# Minibinder design against a Nocardia DUF3558 domain-containing protein

Target sequence: MRGPVRAFAAVFALSVLTGCAVDLPGRSETRGGSPTAATQFDRLLRECEAVTETQIMEAVGGAGFPESYFHGAVCMWKVPATGGMVDVTFAWFENGTLGHEQQTARELGYEITPVTVQGATGFSQRRPGTPAACGLAAAWDGVITWWIQGTADPCETARTLMELTLERNV

Starting binder: NKEIDKMIKRGIKRAKKILKAIEEVDEIIDELEEIKDDDDEEIKELIEEFYDIRMFLLAVLEYTKDLIYSLKKLR

The predicted pose of the binder on its target:
């Protein structure tokens, strides 16, 4: 999978300056609770910036530098760790709902456990036979998801990353 | 909206196949880890390649869900 990821860089030339709605010169901290603050959080989710690579490495207990792959609505990291490679996947389904994700989880055979993370309603999902994997979904203007595979307590890893994500919603 | 419902059902069927593939890759990784020797660089490289495959299958599963939820919104 050592592909030349660089071959796709030339296609971005068509993305001409969309998001130039930021002509307003920045105030550093005035946007709490404003339309600008919500737009900034949406941008973090969309651009794989809800958490940092350091936060991912710390949450998974990693032993090496994360390798990241970001495309569209899905953000992925591979993190070397003592027990092998850890996969971390983030997605924000803007057109989905928590109910959609829950129904999909049930159709895929996952066991659902309701959770609350910093006031957001959500659930975790697991399957017998993949004890190193857990997905956590939380409701927020659609549904935010973290999927962890490869840690000793993947649901706790997912919860940590979700907490860090939701803390950015200021 | 019979055509959109049909596409949603096909999407779920695809998601199930992708999940099954992920589980098969997990089994392969587990088997390789059981026979891996400290000196077997070829097996270590195979394990890394299957981790890459697993990562991409996990991503494709999430893309498939995104498409399903977009279809559900059209209903």
């Amino acid at each position: 999978m050592r592909g030349p990821v660089r071959a796709f860089a030339a296609v971005f030339a068509l993305s001409v300056l969309t998001g130039c709605a930021v002509d307003l010169p920045g105030r550093s901290e005035t946007r709490g609770g404003s339309p600008t603050a919500a737009t900034q959080f949406d941008r973090l989710l969309r651009e794989c910036e809800a958490v940092t690579e350091t936060q991912i490495m710390e949450a998974v207990g990693g032993a090496g530098f994360p390798e990241s792959y970001f495309h569209g609505a899905v953000c992925m990291w591979k993190v070397p760790a003592t027990g092998g490679m850890v996969d971390v996947t983030f997605a924000w389904f803007e057109n989905g709902t928590l109910g959609h994700e829950q129904q999909t989880a049930r159709e895929l055979g996952y066991e659902i456990t309701p959770v609350t993370v910093q006031g957001a309603t959500g659930f975790s999902q697991r399957r017998p036979g993949t004890p190193a994997a857990c997905g956590l979904a939380a409701a927020w203007d659609g549904v935010i998801t973290w999927w962890i595979q490869g840690t000793a307590d993947p649901c706790e890893t997912a919860r940590t990353l979700m907490e860090l994500t939701l803390e950015r919603n200021v | 909206n019979k055509e959109i419902d049909k596409m949603i059902k096909r999407g779920i069927k695809r998601a199930k196949k992708i999940l099954k593939a992920i589980e098969e890759v997990d089994e392969i990784i587990d088997e390789l880890e059981e026979i891996k020797d400290d000196d077997d660089e070829e097996i270590k490289e195979l394990i890394e390649e299957f981790y890459d495959i697993r990562m991409f299958l996990l991503a494709v599963l999430e893309y498939t869900k995104d498409l399903i939820y977009s279809l559900k919104k059209l209903r």

Every structure and binding effect described here is predicted by computation, not measured.

## The target's strands, from H71 to Q149

The first mutant is E62→D/Y63→H, in the binder's second helix. E62 lies against target V74 and F93, near the like charge of E101. Binder Y63 touches target H71 and V74 and hydrogen-bonds to H71. Judged against the starting design, the mutant's predicted hold on the target is much looser. It cannot be placed reliably, so its contacts are unknown. Both side chains shrink and may no longer reach the surface around target V74. The starting design remains the incumbent, the best so far and the parent of the next mutant.

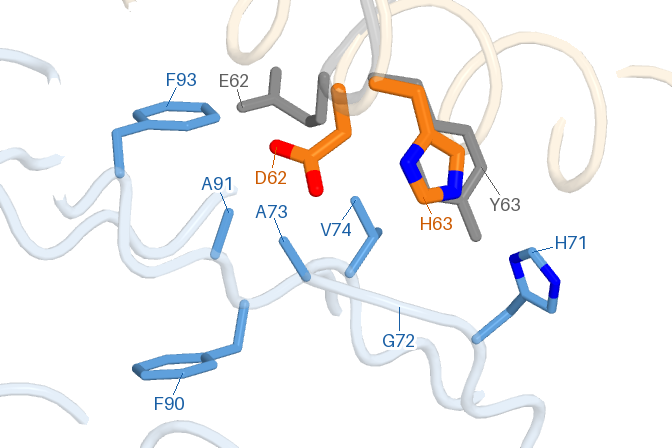
E62→D/Y63→H laid onto the earlier design's pose, with old side chains in gray, new ones in orange, and target residues including H71, V74 and F93 in blue. Dashes in these pictures mark polar contacts in a single prediction; the text counts only contacts that most of the models share.

D52→T/R54→D alters the binder's salt bridges to target K78 and D87, respectively. Binder R54 also hydrogen-bonds to the target's M85 backbone and touches Q149. This interface is predicted to bind far worse, and both changes are dropped. No dependable pose emerges, but charge is a plausible cause: threonine cannot form a salt bridge, and aspartate would face the target's acidic D87.

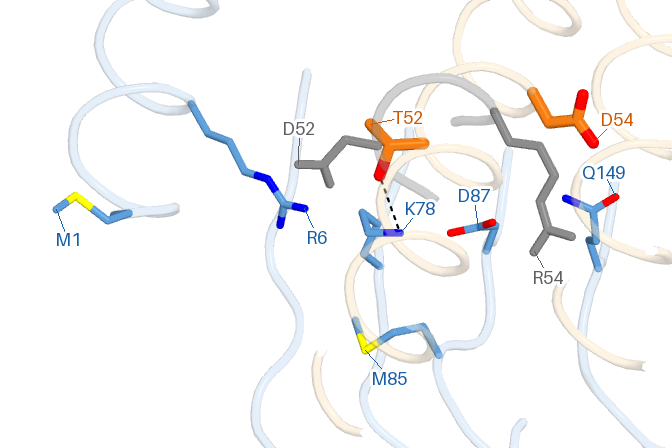
D52→T/R54→D with target residues including K78, M85, D87 and Q149.

In D26→W/K65→H, the outgoing aspartate hydrogen-bonds to target Q149, while the lysine lies along target F93 and T104 and pairs with E101. Computed binding trails the incumbent's by a wide margin, and the mutant is set aside. With no trustworthy pose, the reason is uncertain. A short, mostly neutral histidine may miss target E101, or tryptophan may be too bulky.

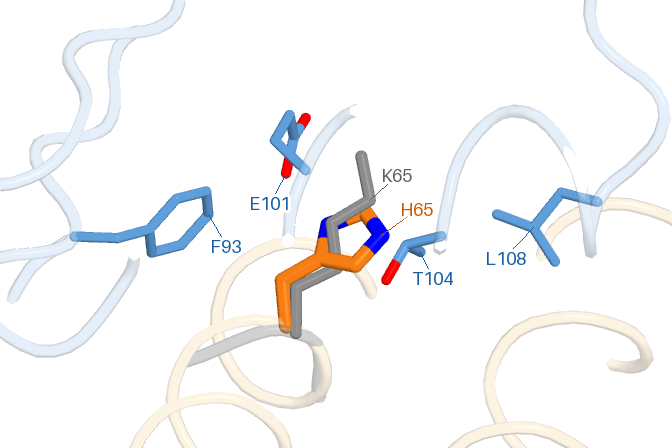
K65→H laid onto the earlier design's pose, beside target F93, E101, T104 and L108.

D26→E/M55→F changes the same partner of target Q149, along with a methionine resting on target Y69, M76 and K78. The modelled hold is firmer than the incumbent's, and this mutant takes its place. Binder E26 keeps the hydrogen bond and adds a salt bridge to target R127, while F55 extends the methionine's contacts to target W77 and D87. Elsewhere, binder K16 moves from target L108 to E107, and binder L58 leaves target W147. Longer reach and a broad ring could each help, but their contributions cannot be separated.

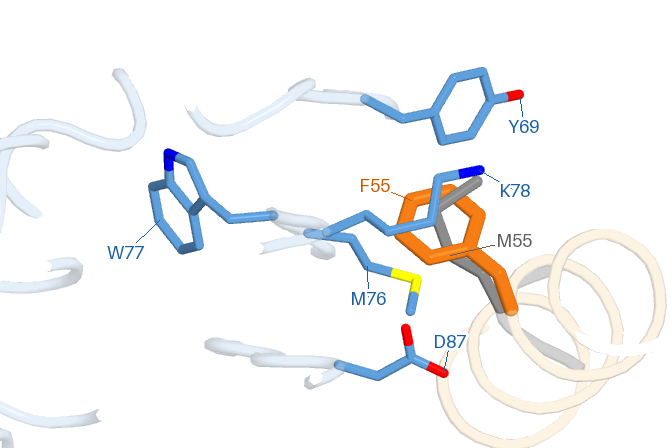
M55→F among target Y69, M76, W77, K78 and D87.

E26→Y/E62→M replaces the glutamate linked to target R127 and Q149 and the one beside target V74 and E101. The interface is expected to bind worse, so the incumbent stays. Binder Y26 touches target T130 instead, and M62 meets target V74, F93 and W147. The salt bridges to target R127 and E107 both disappear, which may outweigh any benefit from methionine's nonpolar contacts.

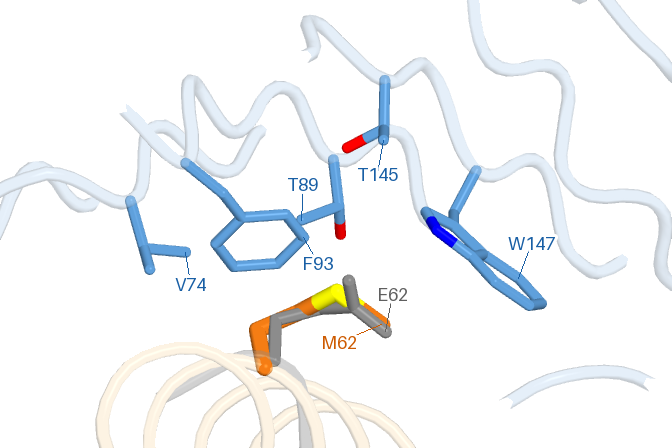
E62→M with target V74, T89, F93, T145 and W147.

## Around target N95, L108 and Y69

E23→Q/K73→A changes a glutamate that only grazes target R127 and a lysine that touches and hydrogen-bonds to target N95. Predicted binding resembles the incumbent's, and neither change is kept. Binder Q23 still skims R127, and A73 touches N95 without the hydrogen bond. That bond probably adds little, as is common where water can substitute.

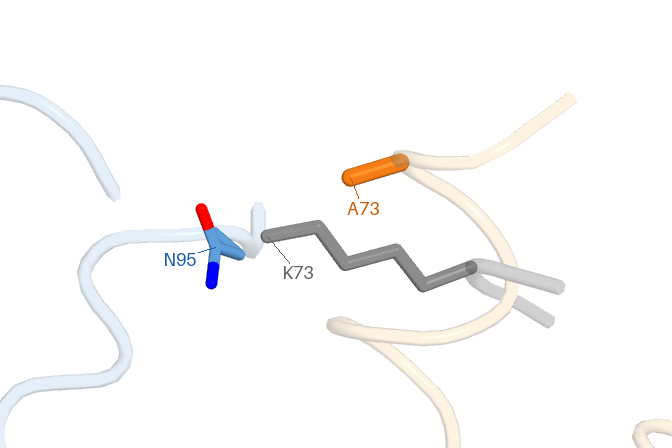
K73→A beside target N95.

K16→R/L19→I falls in the binder's first helix, where K16 forms a salt bridge with target E107 and L19 sits against target L108, Y110 and R127. The computed hold is neither firmer nor looser, leaving the incumbent in place. Binder R16 hydrogen-bonds to the target's E107 backbone, and I19 keeps L108 and Y110 but loses R127. This region seems to accept similar side chains in slightly different arrangements.

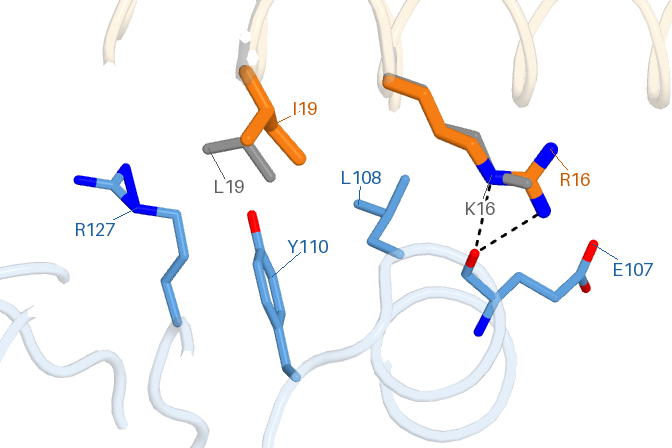
K16→R/L19→I near target E107, L108, Y110 and R127, with the old binder laid onto the new pose.

L19→V/F55→R changes that leucine again, plus the ring spanning target Y69, M76, W77, K78 and D87. The interface is predicted to bind no differently, and the mutant is not adopted. Binder V19 reaches only target L108. Binder R55 retains most of the ring's contacts and forms a salt bridge with target D87, though it sits near the positive K78. The bridge may offset that repulsion and the contacts lost by binder F56, L58 and A59.

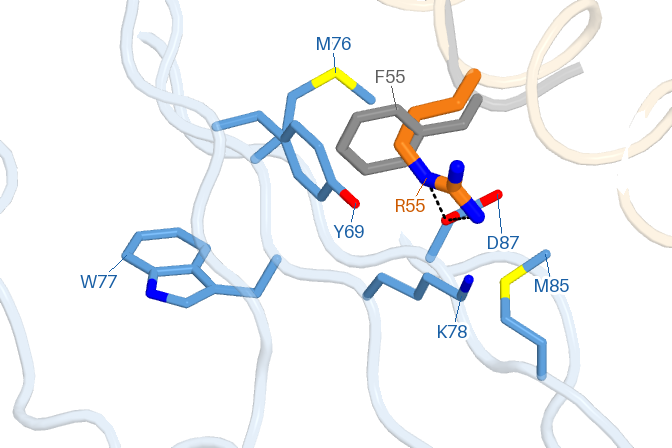
F55→R with target Y69, M76, W77, K78, M85 and D87.

K16→Y/Y63→F replaces the lysine paired with target E107 and the tyrosine against target H71 and V74. Modelled binding is much like that of the incumbent, which is retained. Binder Y16 leans on target L108, while F63 keeps H71 and V74 and adds target Y69. Neither the lysine's salt bridge nor the hydroxyl at binder position 63 appears essential, although the new contacts may compensate.

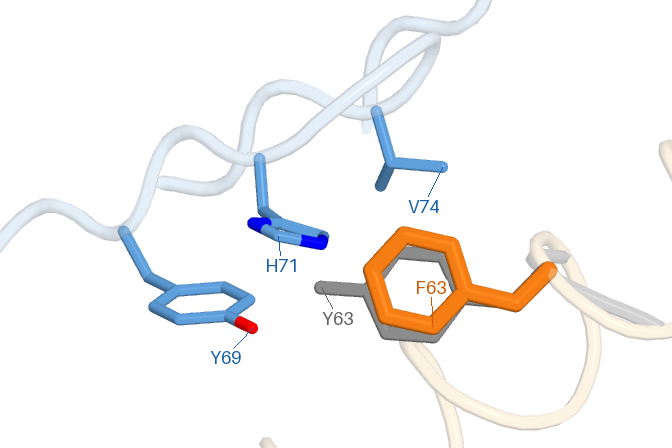
Y63→F beside target Y69, H71 and V74.

## The target's M76 patch and H100 helix

L58→F/A59→M enlarges neighbouring binder residues that touch target D87 and M76, respectively. Judged against the incumbent, the predicted hold is firmer, and both changes are carried forward alongside E26 and F55. The pose shifts, with binder F58 against target M76, T89 and W147, and M59 against target Y69 and M76. Fuller coverage of this largely nonpolar patch probably outweighs the loss of binder E26's hydrogen bond to target Q149 and of binder Y51's contact with target M85.

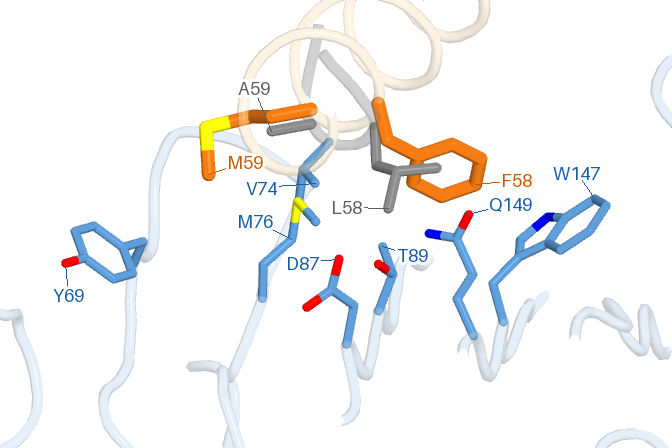
L58→F/A59→M with target residues including Y69, M76, T89 and W147.

K16→W/Y69→Q changes the partner of target E107 and the binder's own Y69. This tyrosine rests among target F93, G96, H100 and T104, hydrogen-bonding to E101, T104 and the H100 backbone. The interface is computed to bind far worse, and the incumbent stands. In a shifted pose, binder Q69 keeps only a contact with target H100 and a bond to E101. Binder W16 meets target L108, R127 and the E107 backbone, while binder E26 loses its salt bridge. Losing the tyrosine's fit is a likely cause, though the bulky tryptophan may contribute.

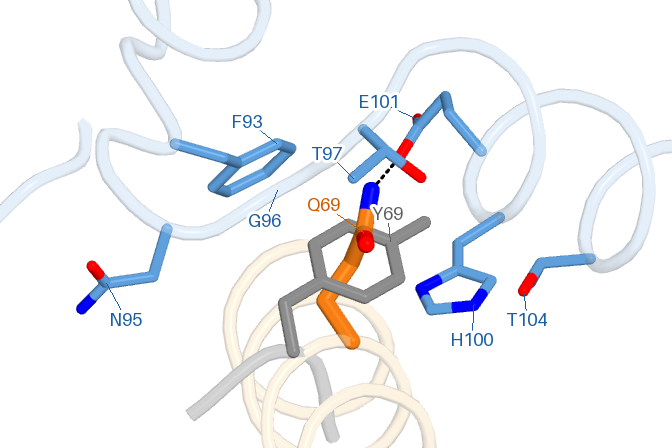
Binder Y69→Q with target residues including F93, H100, E101 and T104.

A15→R/F58→S replaces an alanine that just brushes target L108 and the ring on target M76, T89 and W147. Predicted binding trails the incumbent's, so both changes are discarded. The binder shifts, and its R15 touches target T104 and L108 and takes over the E107 salt bridge from binder K16. Binder S58 scarcely reaches target M76. The arginine's gains apparently cannot make up for uncovering the nonpolar patch.

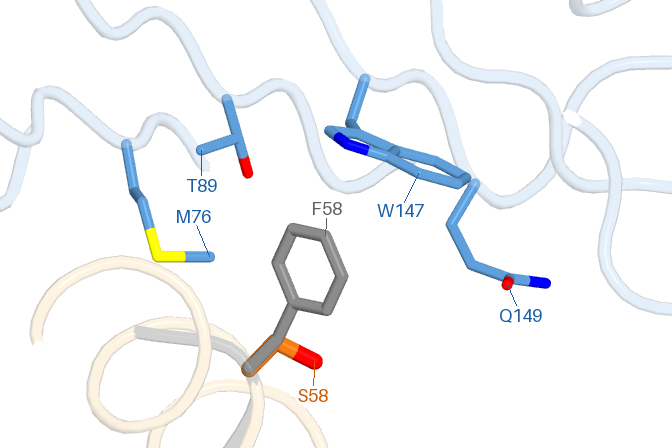
F58→S with target M76, T89, W147 and Q149.

R54→Y/Y69→R changes an arginine now only in marginal contact with target D87 and Q149, and the tyrosine set against the target's H100 helix. The modelled hold is far looser than that of the incumbent, which stays. Binder Y54 meets target P131 and Q149 in a shifted pose. Binder R69 touches target F93 and pairs with E101 but gives up G96, H100 and T104. A salt bridge seems a poor substitute for the tyrosine's contacts, although position 54 may share the blame.

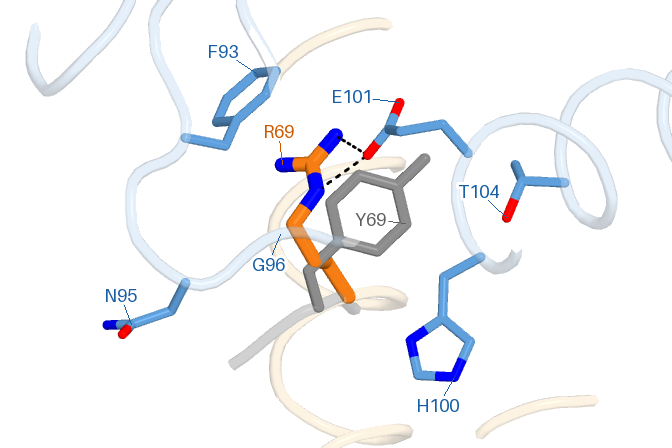
Binder Y69→R with target F93, N95, G96, H100, E101 and T104.

In M59→L/K72→F, the methionine lies on target Y69 and M76, and the lysine touches target H100 and hydrogen-bonds to Q103. The interface is expected to bind no differently, and the incumbent is unchanged. Binder L59 keeps target M76 and trades target Y69 for H71, while F72 stays on H100 without the bond to Q103. Leucine probably covers M76 about as well as methionine, and the lost bond seems minor.

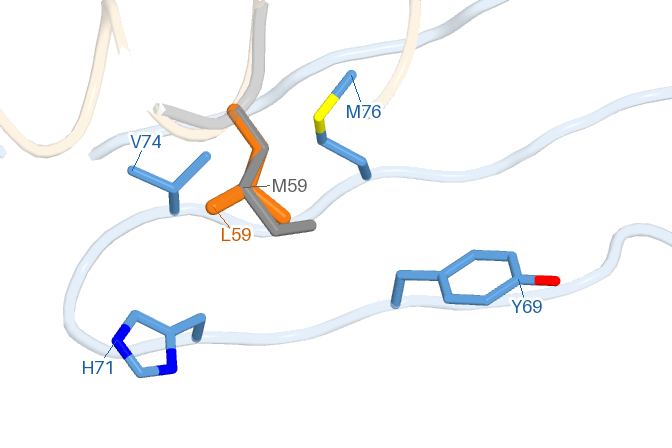
M59→L beside target Y69, H71, V74 and M76.

L19→Y/Y69→W enlarges the leucine against target L108 and R127 and the tyrosine bonded to target H100, E101 and T104. Computed binding falls far behind the incumbent's, and neither change survives. The pose moves, leaving binder Y19 on target R127 alone and taking binder F58 off target M76. Binder W69 touches target N95, G96 and H100 but makes none of the tyrosine's hydrogen bonds. An aromatic ring alone may not suffice here, though the change at 19 could also matter.

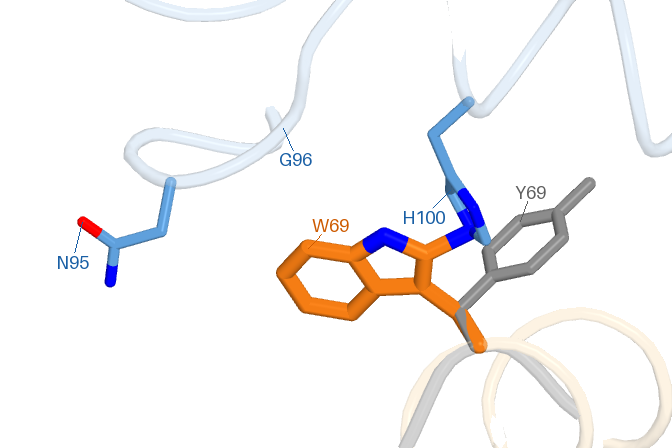
Binder Y69→W near target N95, G96 and H100, with the old binder laid onto the new pose.

E26→Y/Y69→S replaces the glutamate paired with target R127 and the same tyrosine beside target F93 and H100. The predicted hold is looser, and the incumbent remains. The binder shifts, with Y26 hydrogen-bonding to target Q149 and S69 to target E101. The missing ring contacts and the lost salt bridges to target R127 and E107 probably account for the decline. The contacts do not explain why it is milder than in the other mutants at binder position 69.

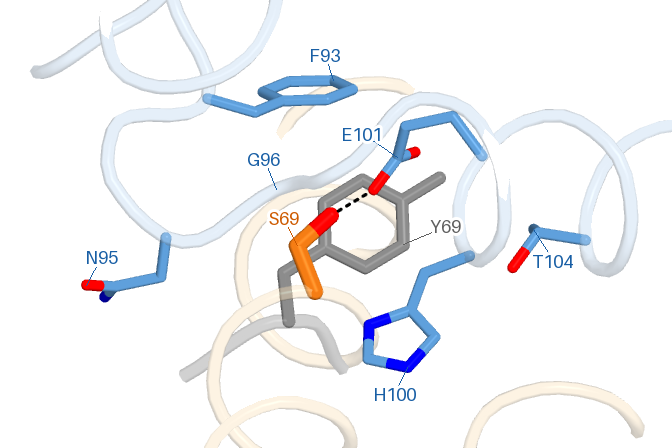
Binder Y69→S with target F93, N95, G96, H100, E101 and T104.

## The whole interface

The best design carries D26→E/M55→F/L58→F/A59→M. It is predicted to bind far better than the starting design, and its interface is modelled with confidence.

Final binder: NKEIDKMIKRGIKRAKKILKAIEEVEEIIDELEEIKDDDDEEIKELIEEFYDIRFFLFMVLEYTKDLIYSLKKLR

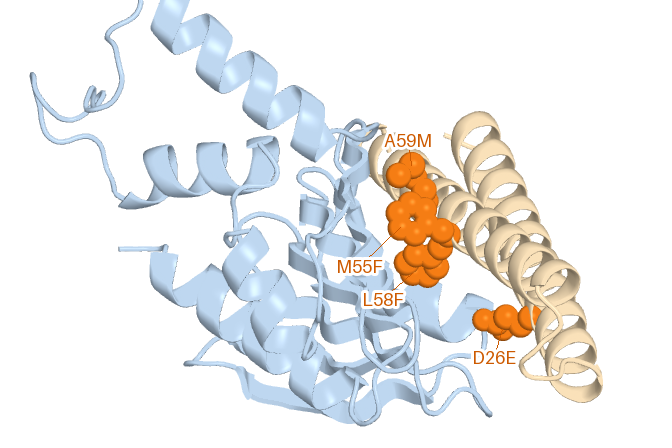
The final complex, with the target in pale blue, the binder in pale orange, and side chains that differ from the start as orange spheres.

The predictions favor substantial nonpolar side chains on the binder's second helix, covering the target's strands around Y69, M76 and W147. That means phenylalanine at binder position 58, methionine or leucine at 59, and phenylalanine at 55, where an arginine reaching target D87 is also tolerated. Binder position 63 accepts tyrosine or phenylalanine. At binder position 69 they favor tyrosine, whose ring and hydroxyl together suit target F93, H100, E101 and T104. Every mutant replacing it fares worse, though each carries a second change.

Around this core, the favored design matches charges: binder E26 with target R127, binder D52 with target K78, and binder K65 with target E101. Binder positions 16, 23, 72 and 73 allow some variation, and 19 accepts leucine, isoleucine or valine. With the caution that all changes come in pairs, the predictions argue against a small polar residue at binder position 58, an aromatic at 26, an acid at 54, shortening 62 and 63 together, and giving up the tyrosine at 69.